Interviewer: What chemical problem does this site on a hydrogenase maturation protease from Cyanobacteriota pose?

Designer: It mixes nonpolar side chains with hydroxyls, amides and carboxylates, so a binder has to cover greasy surface while leaving polar groups with partners or water. Our candidate is a 63-residue minibinder that meets the site with two helices. Every structure and every effect on binding here comes from computation, not measurement.

Interviewer: The target sequence is: MNTTFSNDQNHINLVIGYGDKKKSDEGAGCHVAELIKQQKSENIEAVSVSNLTPSLASLIVQAKIVIFINTYELFENMQSEIIVKHFLANHELTNTEIDYPGSPDSLLSFVNATYDDEPNAFWIQIPATNHYNGDDFSNLTQQAIEDTIDYLKQEKIITH

The starting binder is: MRRLSKEQKRKLRKELDPSLKLQEELDEAYAEIGGEDEELEKILSQLSKSIWKTFKEYFRKAQ

The two are predicted to dock like this:
């Protein structure tokens, strides 16, 4: 991974998809990032990783907007829509977030602490029900992947 | 409000700088070999855990 996207691009949107690609629906965030990467759009960078690590901080600070995409476990009686969170400036971490790093909240706080930067960040969570080993998505998760792509287009984070 | 003071940020950056530089070098090496070295993967995981531990300690102090 380069320290910059290119010499000519200083204001890009960054998509970070993460999760376990070997456990079916849990790979949905990675799949979205990979689809976006295949578009090869000039102002968009997408990466697919297993976990959020400190090494992502240097990439995040170079982005105009960063979008984290992973999954949430769909429990009974829950609506199966994507969840979108926009991080507010000066977000305060809970003790749980500090004790269990690897979330977008923790990584953004790390970016602030080490780079003195507050990036414009969103977190999209795709509903997941199939956790078996494999790379097939449930119909519910496949629809939510499509909804995520539509949302990103509507918000002009990615292009058509 | 769990925010680090300016002094705490400076201390954290100074403490973490060697580890972050090492992590960048190892990430580049890991990518160069196609991300299929189990021993390097373990080293990267331990380095990430160490960085997070140091970070967590600074936030505990911040109250």
């Amino acid at each position: 991974m380069n320290t910059t996207f290119s010499n000519d691009q200083n204001h890009i949107n960054l998509v970070i998809g993460y999760g376990d690609k070997k456990k079916s629906d849990e790979g949905a965030g990675c799949h979205v990032a990979e689809l976006i990467k295949q578009q090869k759009s000039e102002n968009i960078e997408a990466v697919s990783v297993s976990n959020l690590t400190p090494s992502l901080a240097s990439l995040i600070v170079q982005a105009k907007i960063v979008i984290f995409i992973n999954t949430y476990e769909l429990f009974e009686n829950m609506q199966s829509e994507i969840i979108v969170k926009h991080f507010l400036a000066n977000h305060e971490l809970t003790n749980t977030e500090i004790d269990y790093p690897g979330s977008p909240d923790s990584l953004l706080s790390f970016v602030n602490a080490t780079y003195d930067d507050e990036p414009n960040a969103f977190w999209i969570q795709i509903p997941a029900t199939n956790h078996y080993n494999g790379d097939d998505f449930s119909n519910l998760t496949q629809q939510a992947i499509e909804d995520t792509i539509d949302y990103l287009k509507q918000e002009k984070i990615i292009t058509h | 409000m769990r925010r680090l003071s300016k002094e705490q940020k400076r201390k954290l950056r100074k403490e973490l700088d060697p580890s972050l530089k090492l992590q960048e070098e190892l990430d580049e090496a890991y990518a160069e070999i196609g991300g299929e070295d189990e021993e390097l993967e373990k080293i990267l995981s331990q380095l990430s855990k160490s960085i997070w531990k140091t970070f967590k300690e600074y936030f505990r102090k911040a109250q």

How do they fit together?

Designer: The binder's Leu16, Leu20, Ile51, Trp52 and Phe55 gather around target Phe110. Binder Lys9 reaches target Asn112 and Asp116, while binder Gln23 and Asp27 meet target Ser55. Each step makes replacements in the parent, meaning the best binder so far.

Interviewer: Is the F59R variant a stronger binder?

Designer: Yes, it's predicted to be stronger. Binder Phe59 lies against target Ile98, whereas arginine hydrogen-bonds to the target's Ser109 and the backbone of its Thr94. A long side chain with hydrogen-bond donors seems to suit this edge, where a phenyl ring leaves oxygens unused. F59R is carried forward.

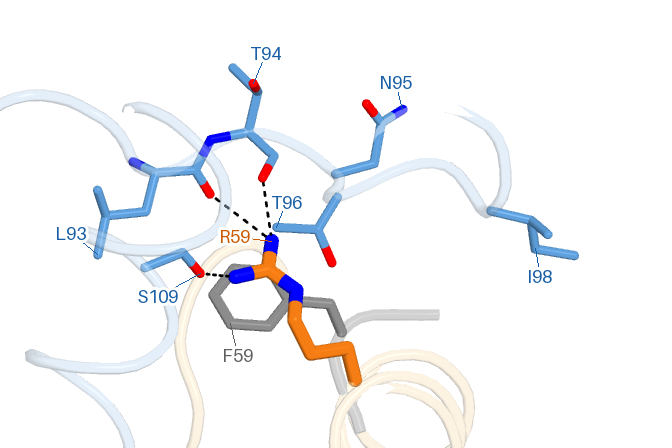
F59R is shown with the old side chain in gray, the new one in orange, and target residues including Thr94, Ile98 and Ser109 in blue. Here and below, any dashes link polar atoms that lie close in one sampled model; the description keeps to bonds found in a majority of the models.

Interviewer: Predict the consequence of L4M+Q23L for target engagement.

Designer: Probably stronger engagement. Binder position 4 only grazes target Ala113 with either side chain. Binder Leu23 gives up glutamine's hydrogen bond to the backbone of target Ser55, but rests against both that serine and the neighboring Pro54. Elsewhere, binder Glu24 gains contact with target Ser55 and a hydrogen bond to target Ser58, and binder Lys56 pairs with target Asp99. Covering the nonpolar proline ring is a plausible benefit, though neither replacement is tested alone. Both join the parent.

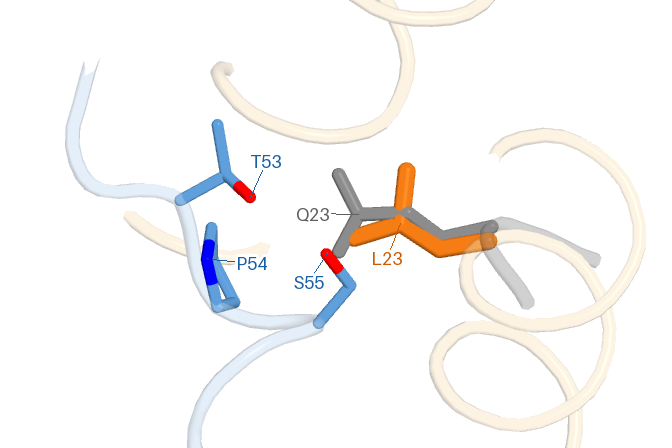
Q23L is shown beside target Thr53, Pro54 and Ser55.

Interviewer: Up, down, or flat: how does K9Q+I51W affect binding?

Designer: Far down, in the prediction. In the parent, Lys9 hydrogen-bonds to target Asn112 and forms a salt bridge with target Asp116, while Ile51 sits against target Pro54 and Phe110. The variant has no reliable placement, so its contacts are unknown. Glutamine removes a charge and tryptophan adds bulk, and either might be responsible. The parent stays.

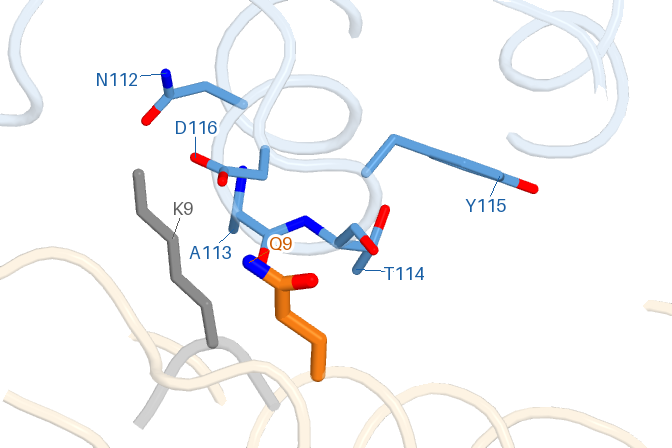
K9Q is shown with the target stretch from Asn112 to Asp116.

Interviewer: Assume K9R+I51L is introduced. Is binding predicted to drop?

Designer: Yes, and steeply. Binder Arg9 keeps the salt bridge to target Asp116 but lacks lysine's contacts with target Asn112 and Ala113. Binder Leu51 holds target Pro54 but lets go of target Phe110, and binder Leu12 loses target Ala113. Preserving charge and greasiness apparently isn't enough when shape changes, though I can't divide the blame. Neither replacement is kept.

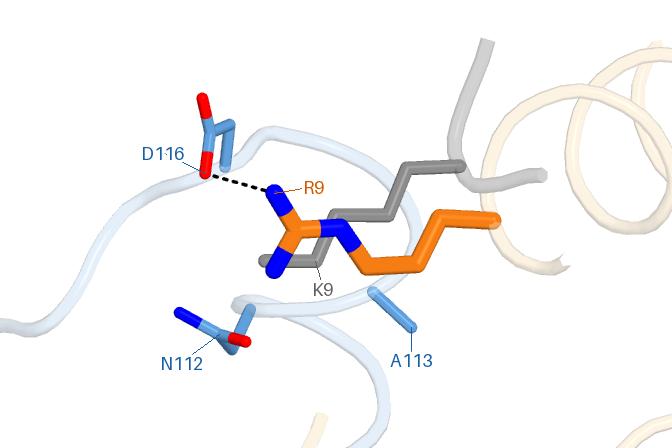
K9R is shown near target Asn112, Ala113 and Asp116.

Interviewer: Is the W52Y variant a stronger binder?

Designer: No, it's predicted to be weaker. The parent's Trp52 touches the target's Pro54, Ser106, Leu107 and Phe110. Tyrosine retains the proline and phenylalanine and adds target Pro101, but misses the serine and leucine. Since this replacement comes alone, it suggests that the broader indole fills this hollow better than a single ring does. Tryptophan stays.

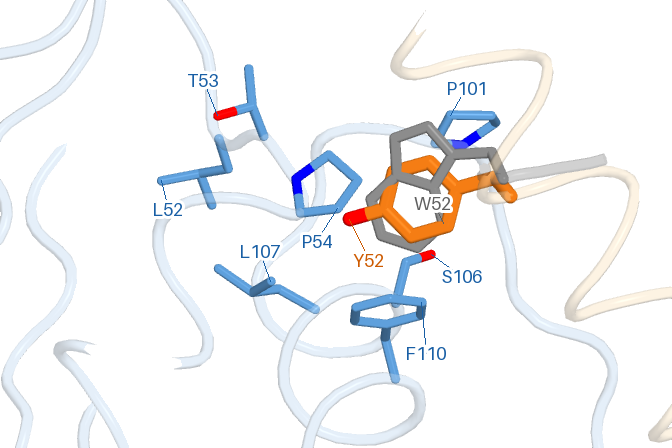
W52Y is shown among target Pro54, Pro101, Ser106, Leu107 and Phe110.

Interviewer: What do you predict D27E+I51T does to target engagement?

Designer: It probably weakens it. Binder Glu27 hydrogen-bonds to target Ser55 as aspartate does, and binder Thr51 still meets target Pro54 and Phe110. Binder Glu24 slips off target Ser55, but otherwise the contacts explain little. Putting a hydroxyl against two nonpolar rings may be costly, although the pair doesn't isolate that. The parent is unchanged.

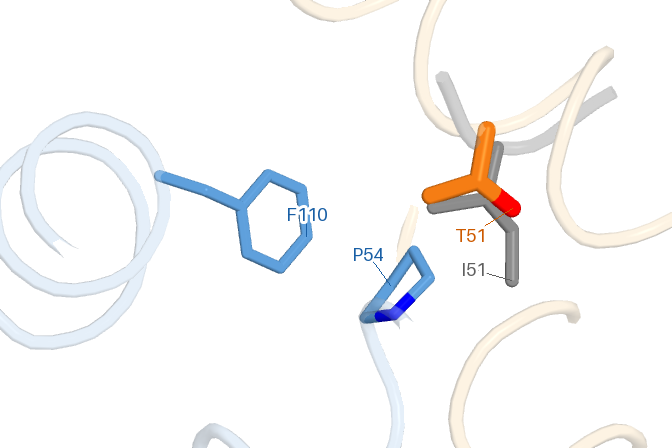
I51T is shown beside target Pro54 and Phe110.

Interviewer: Does M1P+E7A send binding up or down, or leave it flat?

Designer: Flat, as modelled. The parent's Met1 leans on target Asn90, and proline there finds no lasting partner. Binder position 7 has none as either glutamate or alanine. The contact at the tip of the chain seems dispensable, and the pair isn't adopted.

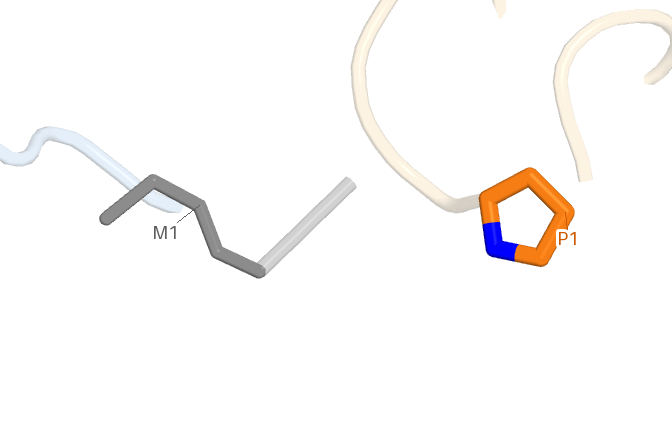
M1P is shown with the old binder laid onto the new pose and no target residue near enough to draw.

Interviewer: Suppose F55V+R59K is introduced. Is binding predicted to drop?

Designer: Yes, it's predicted to drop. Binder Phe55 spans the target's Ser109, Phe110 and Ala113, and valine keeps only the phenylalanine while picking up target Ile98. Arg59 merely brushes target Ser109 in this parent, whereas lysine hydrogen-bonds to it and to the backbone of target Thr96. One reading is that those new bonds can't make up for the lost aromatic coverage. Both replacements are set aside.

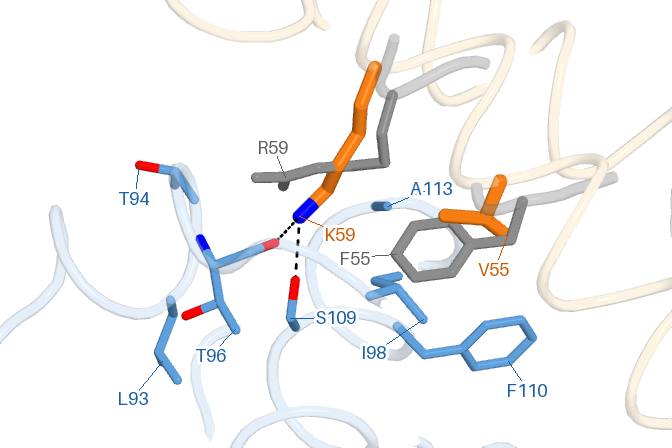
F55V+R59K is shown with target Thr96, Ile98, Ser109, Phe110 and Ala113.

Interviewer: Does E24R make a stronger binder?

Designer: No, the prediction is a weaker one. Binder Glu24 rests on target Ser55 and hydrogen-bonds to target Ser58. Arginine only skims the target's Ser58 and Tyr115, and a new contact between binder Ser48 and target Pro54 evidently doesn't compensate. The carboxylate probably fits these serines better than the longer, positive side chain, so the parent keeps it.

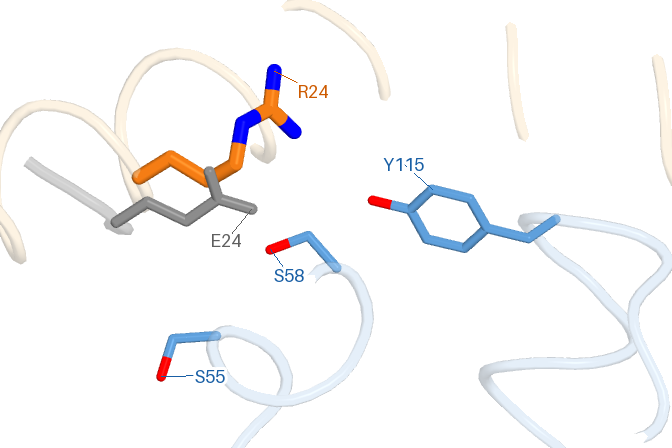
E24R is shown near target Ser55, Ser58 and Tyr115.

Interviewer: Predict the consequence of K9L+L20I for engagement.

Designer: Probably much weaker engagement. Binder Leu9 touches target Ala113 but cannot make lysine's hydrogen bond or salt bridge. Binder Ile20 keeps target Phe110 while trading target Pro54 for Thr114. Some contacts appear elsewhere, but binder Leu12 comes away from target Ala113 and Thr114, and binder Leu16 from target Phe110. Lost polar anchoring and disturbed packing along the first helix could both contribute. The parent stands.

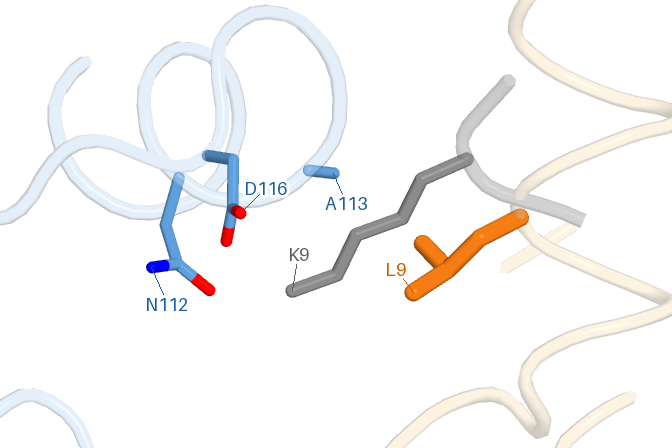
K9L is shown with target Asn112, Ala113 and Asp116.

Interviewer: Up, down, or flat for L16A+R59M?

Designer: Computed binding goes sharply down. The parent's Leu16 presses on target Phe110, and its Arg59 is only just in reach of target Ser109. The variant's position is too uncertain to read contacts from. I suspect alanine leaves a gap beside the aromatic ring, but methionine's lack of charge and donors could matter too. Neither goes forward.

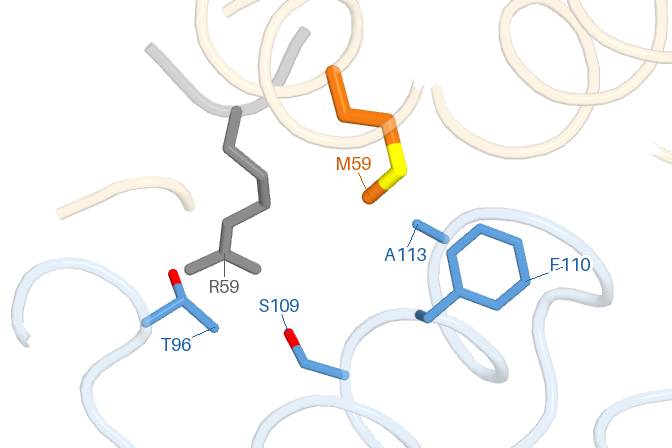
R59M is shown with the variant laid onto the earlier design's pose, near target Thr96, Ser109, Phe110 and Ala113.

Interviewer: Assume D27E+Y58R is introduced. Is binding predicted to drop?

Designer: No, it's predicted to rise. Binder Asp27 hydrogen-bonds only to target Ser55, while glutamate, one carbon longer, also reaches target Thr53. Binder position 58 makes no persistent contact before or after. The gain comes despite binder Glu24 losing target Ser55 and binder Lys56 losing its salt bridge to target Asp99. The added hydrogen bond may help, but D27E also appears in the unfavorable pair with I51T, and an indirect effect of Y58R remains possible. Both enter the parent.

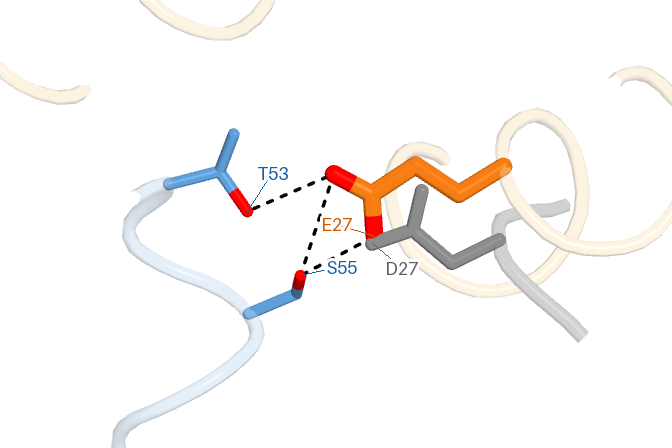
D27E is shown beside target Thr53 and Ser55.

Interviewer: Is the L12F+W52G variant a stronger binder?

Designer: No, it's expected to be far weaker. Binder Phe12 keeps leucine's contacts with target Ala113 and Thr114 and adds target Phe110. Binder Gly52 just grazes target Tyr100, abandoning tryptophan's hold on the target's Pro54, Pro101, Ser106, Leu107 and Phe110. Emptying that hollow is the likelier cause, given W52Y, although L12F has no separate test. The parent is retained.

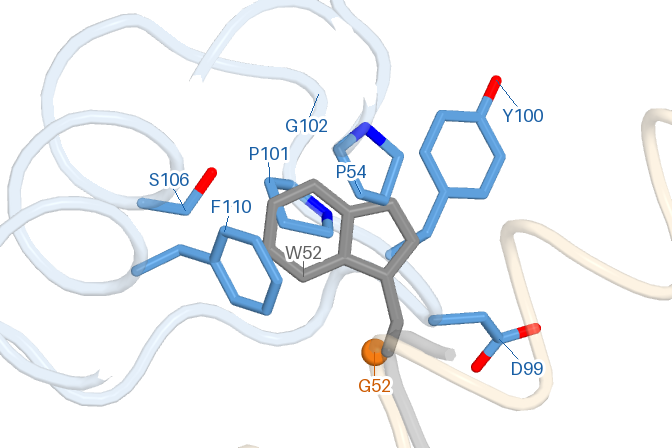
W52G is shown among target Pro54, Tyr100, Pro101, Ser106 and Phe110.

Interviewer: What is the predicted consequence of K49Q+K61Q?

Designer: Probably no real change in engagement. Neither binder lysine has a steady partner on the target, nor does either glutamine. These two positive charges seem to matter little to the interface, and the parent remains as it is.

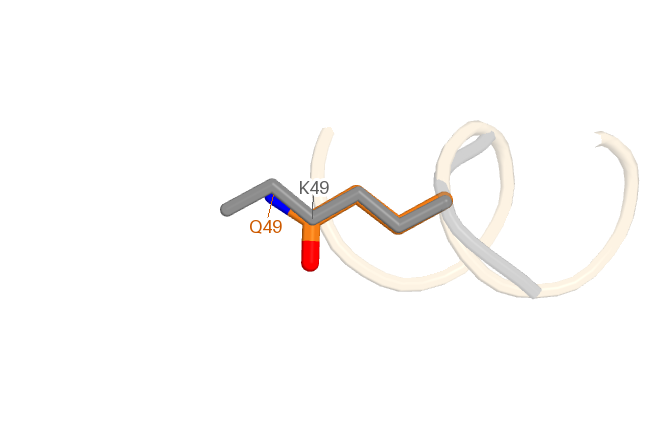
K49Q is shown with no target residue close enough to draw.

Interviewer: Up, down, or flat: how does P18K+K61Q affect binding?

Designer: Predicted binding is about flat. Binder positions 18 and 61 lack lasting target contacts in both versions. Removing a proline from a helix often helps folding, but no benefit to the interface shows here, so the pair is left out.

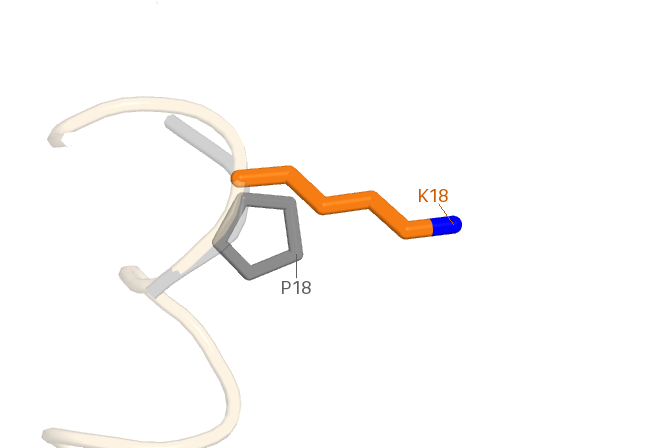
P18K is shown without any target residue in drawing range.

Interviewer: Suppose E27N is introduced. Is binding predicted to drop?

Designer: Yes, a drop is predicted. Binder Asn27 keeps the hydrogen bond to target Ser55 but loses the one to target Thr53, and binder Leu20 parts from target Pro54. The binder's Arg3 and Arg13 gain hydrogen bonds, apparently not enough to offset that. This single replacement supports glutamate, though it doesn't separate reach from charge. The parent keeps Glu27.

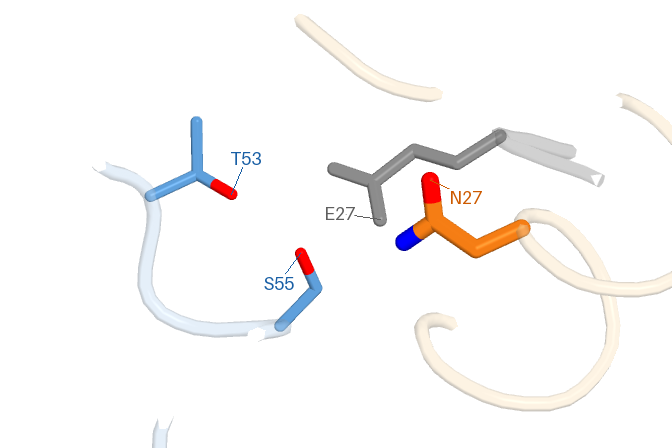
E27N is shown next to target Thr53 and Ser55.

Interviewer: Is the K6R+W52K variant a stronger binder?

Designer: No, it's predicted to be much weaker. The parent's Lys6 scarcely reaches target Asp116, while its Trp52 nestles among target residues including Pro54, Leu107 and Phe110. No trustworthy arrangement emerges for the variant. A flexible, charged lysine is presumably a poor occupant of that largely nonpolar hollow, though K6R can't be cleared. Neither is kept.

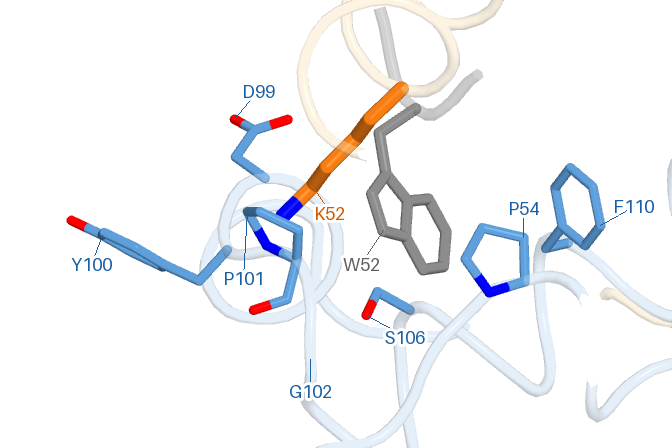
W52K is shown with the variant laid onto the earlier design's pose, near target Pro54, Pro101, Ser106 and Phe110.

Interviewer: Which design comes out best overall?

Designer: The one carrying L4M+Q23L+D27E+Y58R+F59R. Its predicted binding is far better than the starting design's, and its interface is modelled with confidence. Its sequence is: MRRMSKEQKRKLRKELDPSLKLLEELEEAYAEIGGEDEELEKILSQLSKSIWKTFKERRRKAQ

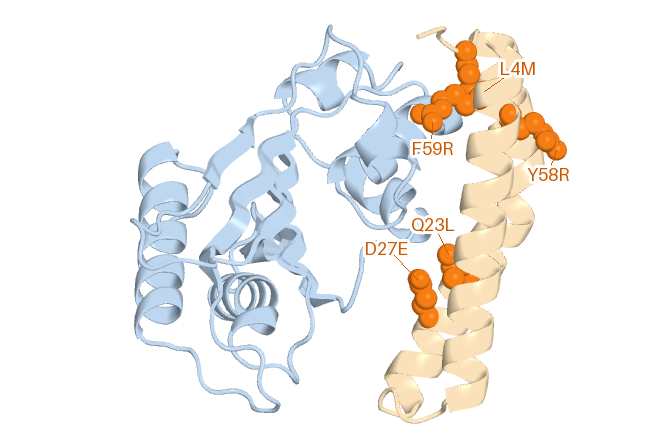
The whole final complex is shown with the target in pale blue, the binder in pale orange, and side chains that differ from the start as orange spheres.

Interviewer: So what does this target want from a binder?

Designer: The predictions favor a closely fitted nonpolar center over target Pro54 and Phe110, built from the binder's Leu16, Leu20, Leu23, Ile51, Trp52 and Phe55. The case is clearest for tryptophan, where even tyrosine falls short. The others rest on paired replacements.

Around that center, they favor polar side chains of suitable reach: binder Lys9 for target Asn112 and Asp116, and binder Glu27 for target Thr53 and Ser55. Glutamate is preferred to arginine at binder position 24, and arginine to phenylalanine at 59, though their contacts vary between models. In the final one, binder Arg59 lies against target Ile98.

The changes tried at binder positions 1, 7, 18, 49 and 61 make little predicted difference. What the predictions advise against is shrinking the central side chains, putting polar groups among them, or assuming that a similar residue will fit the same way.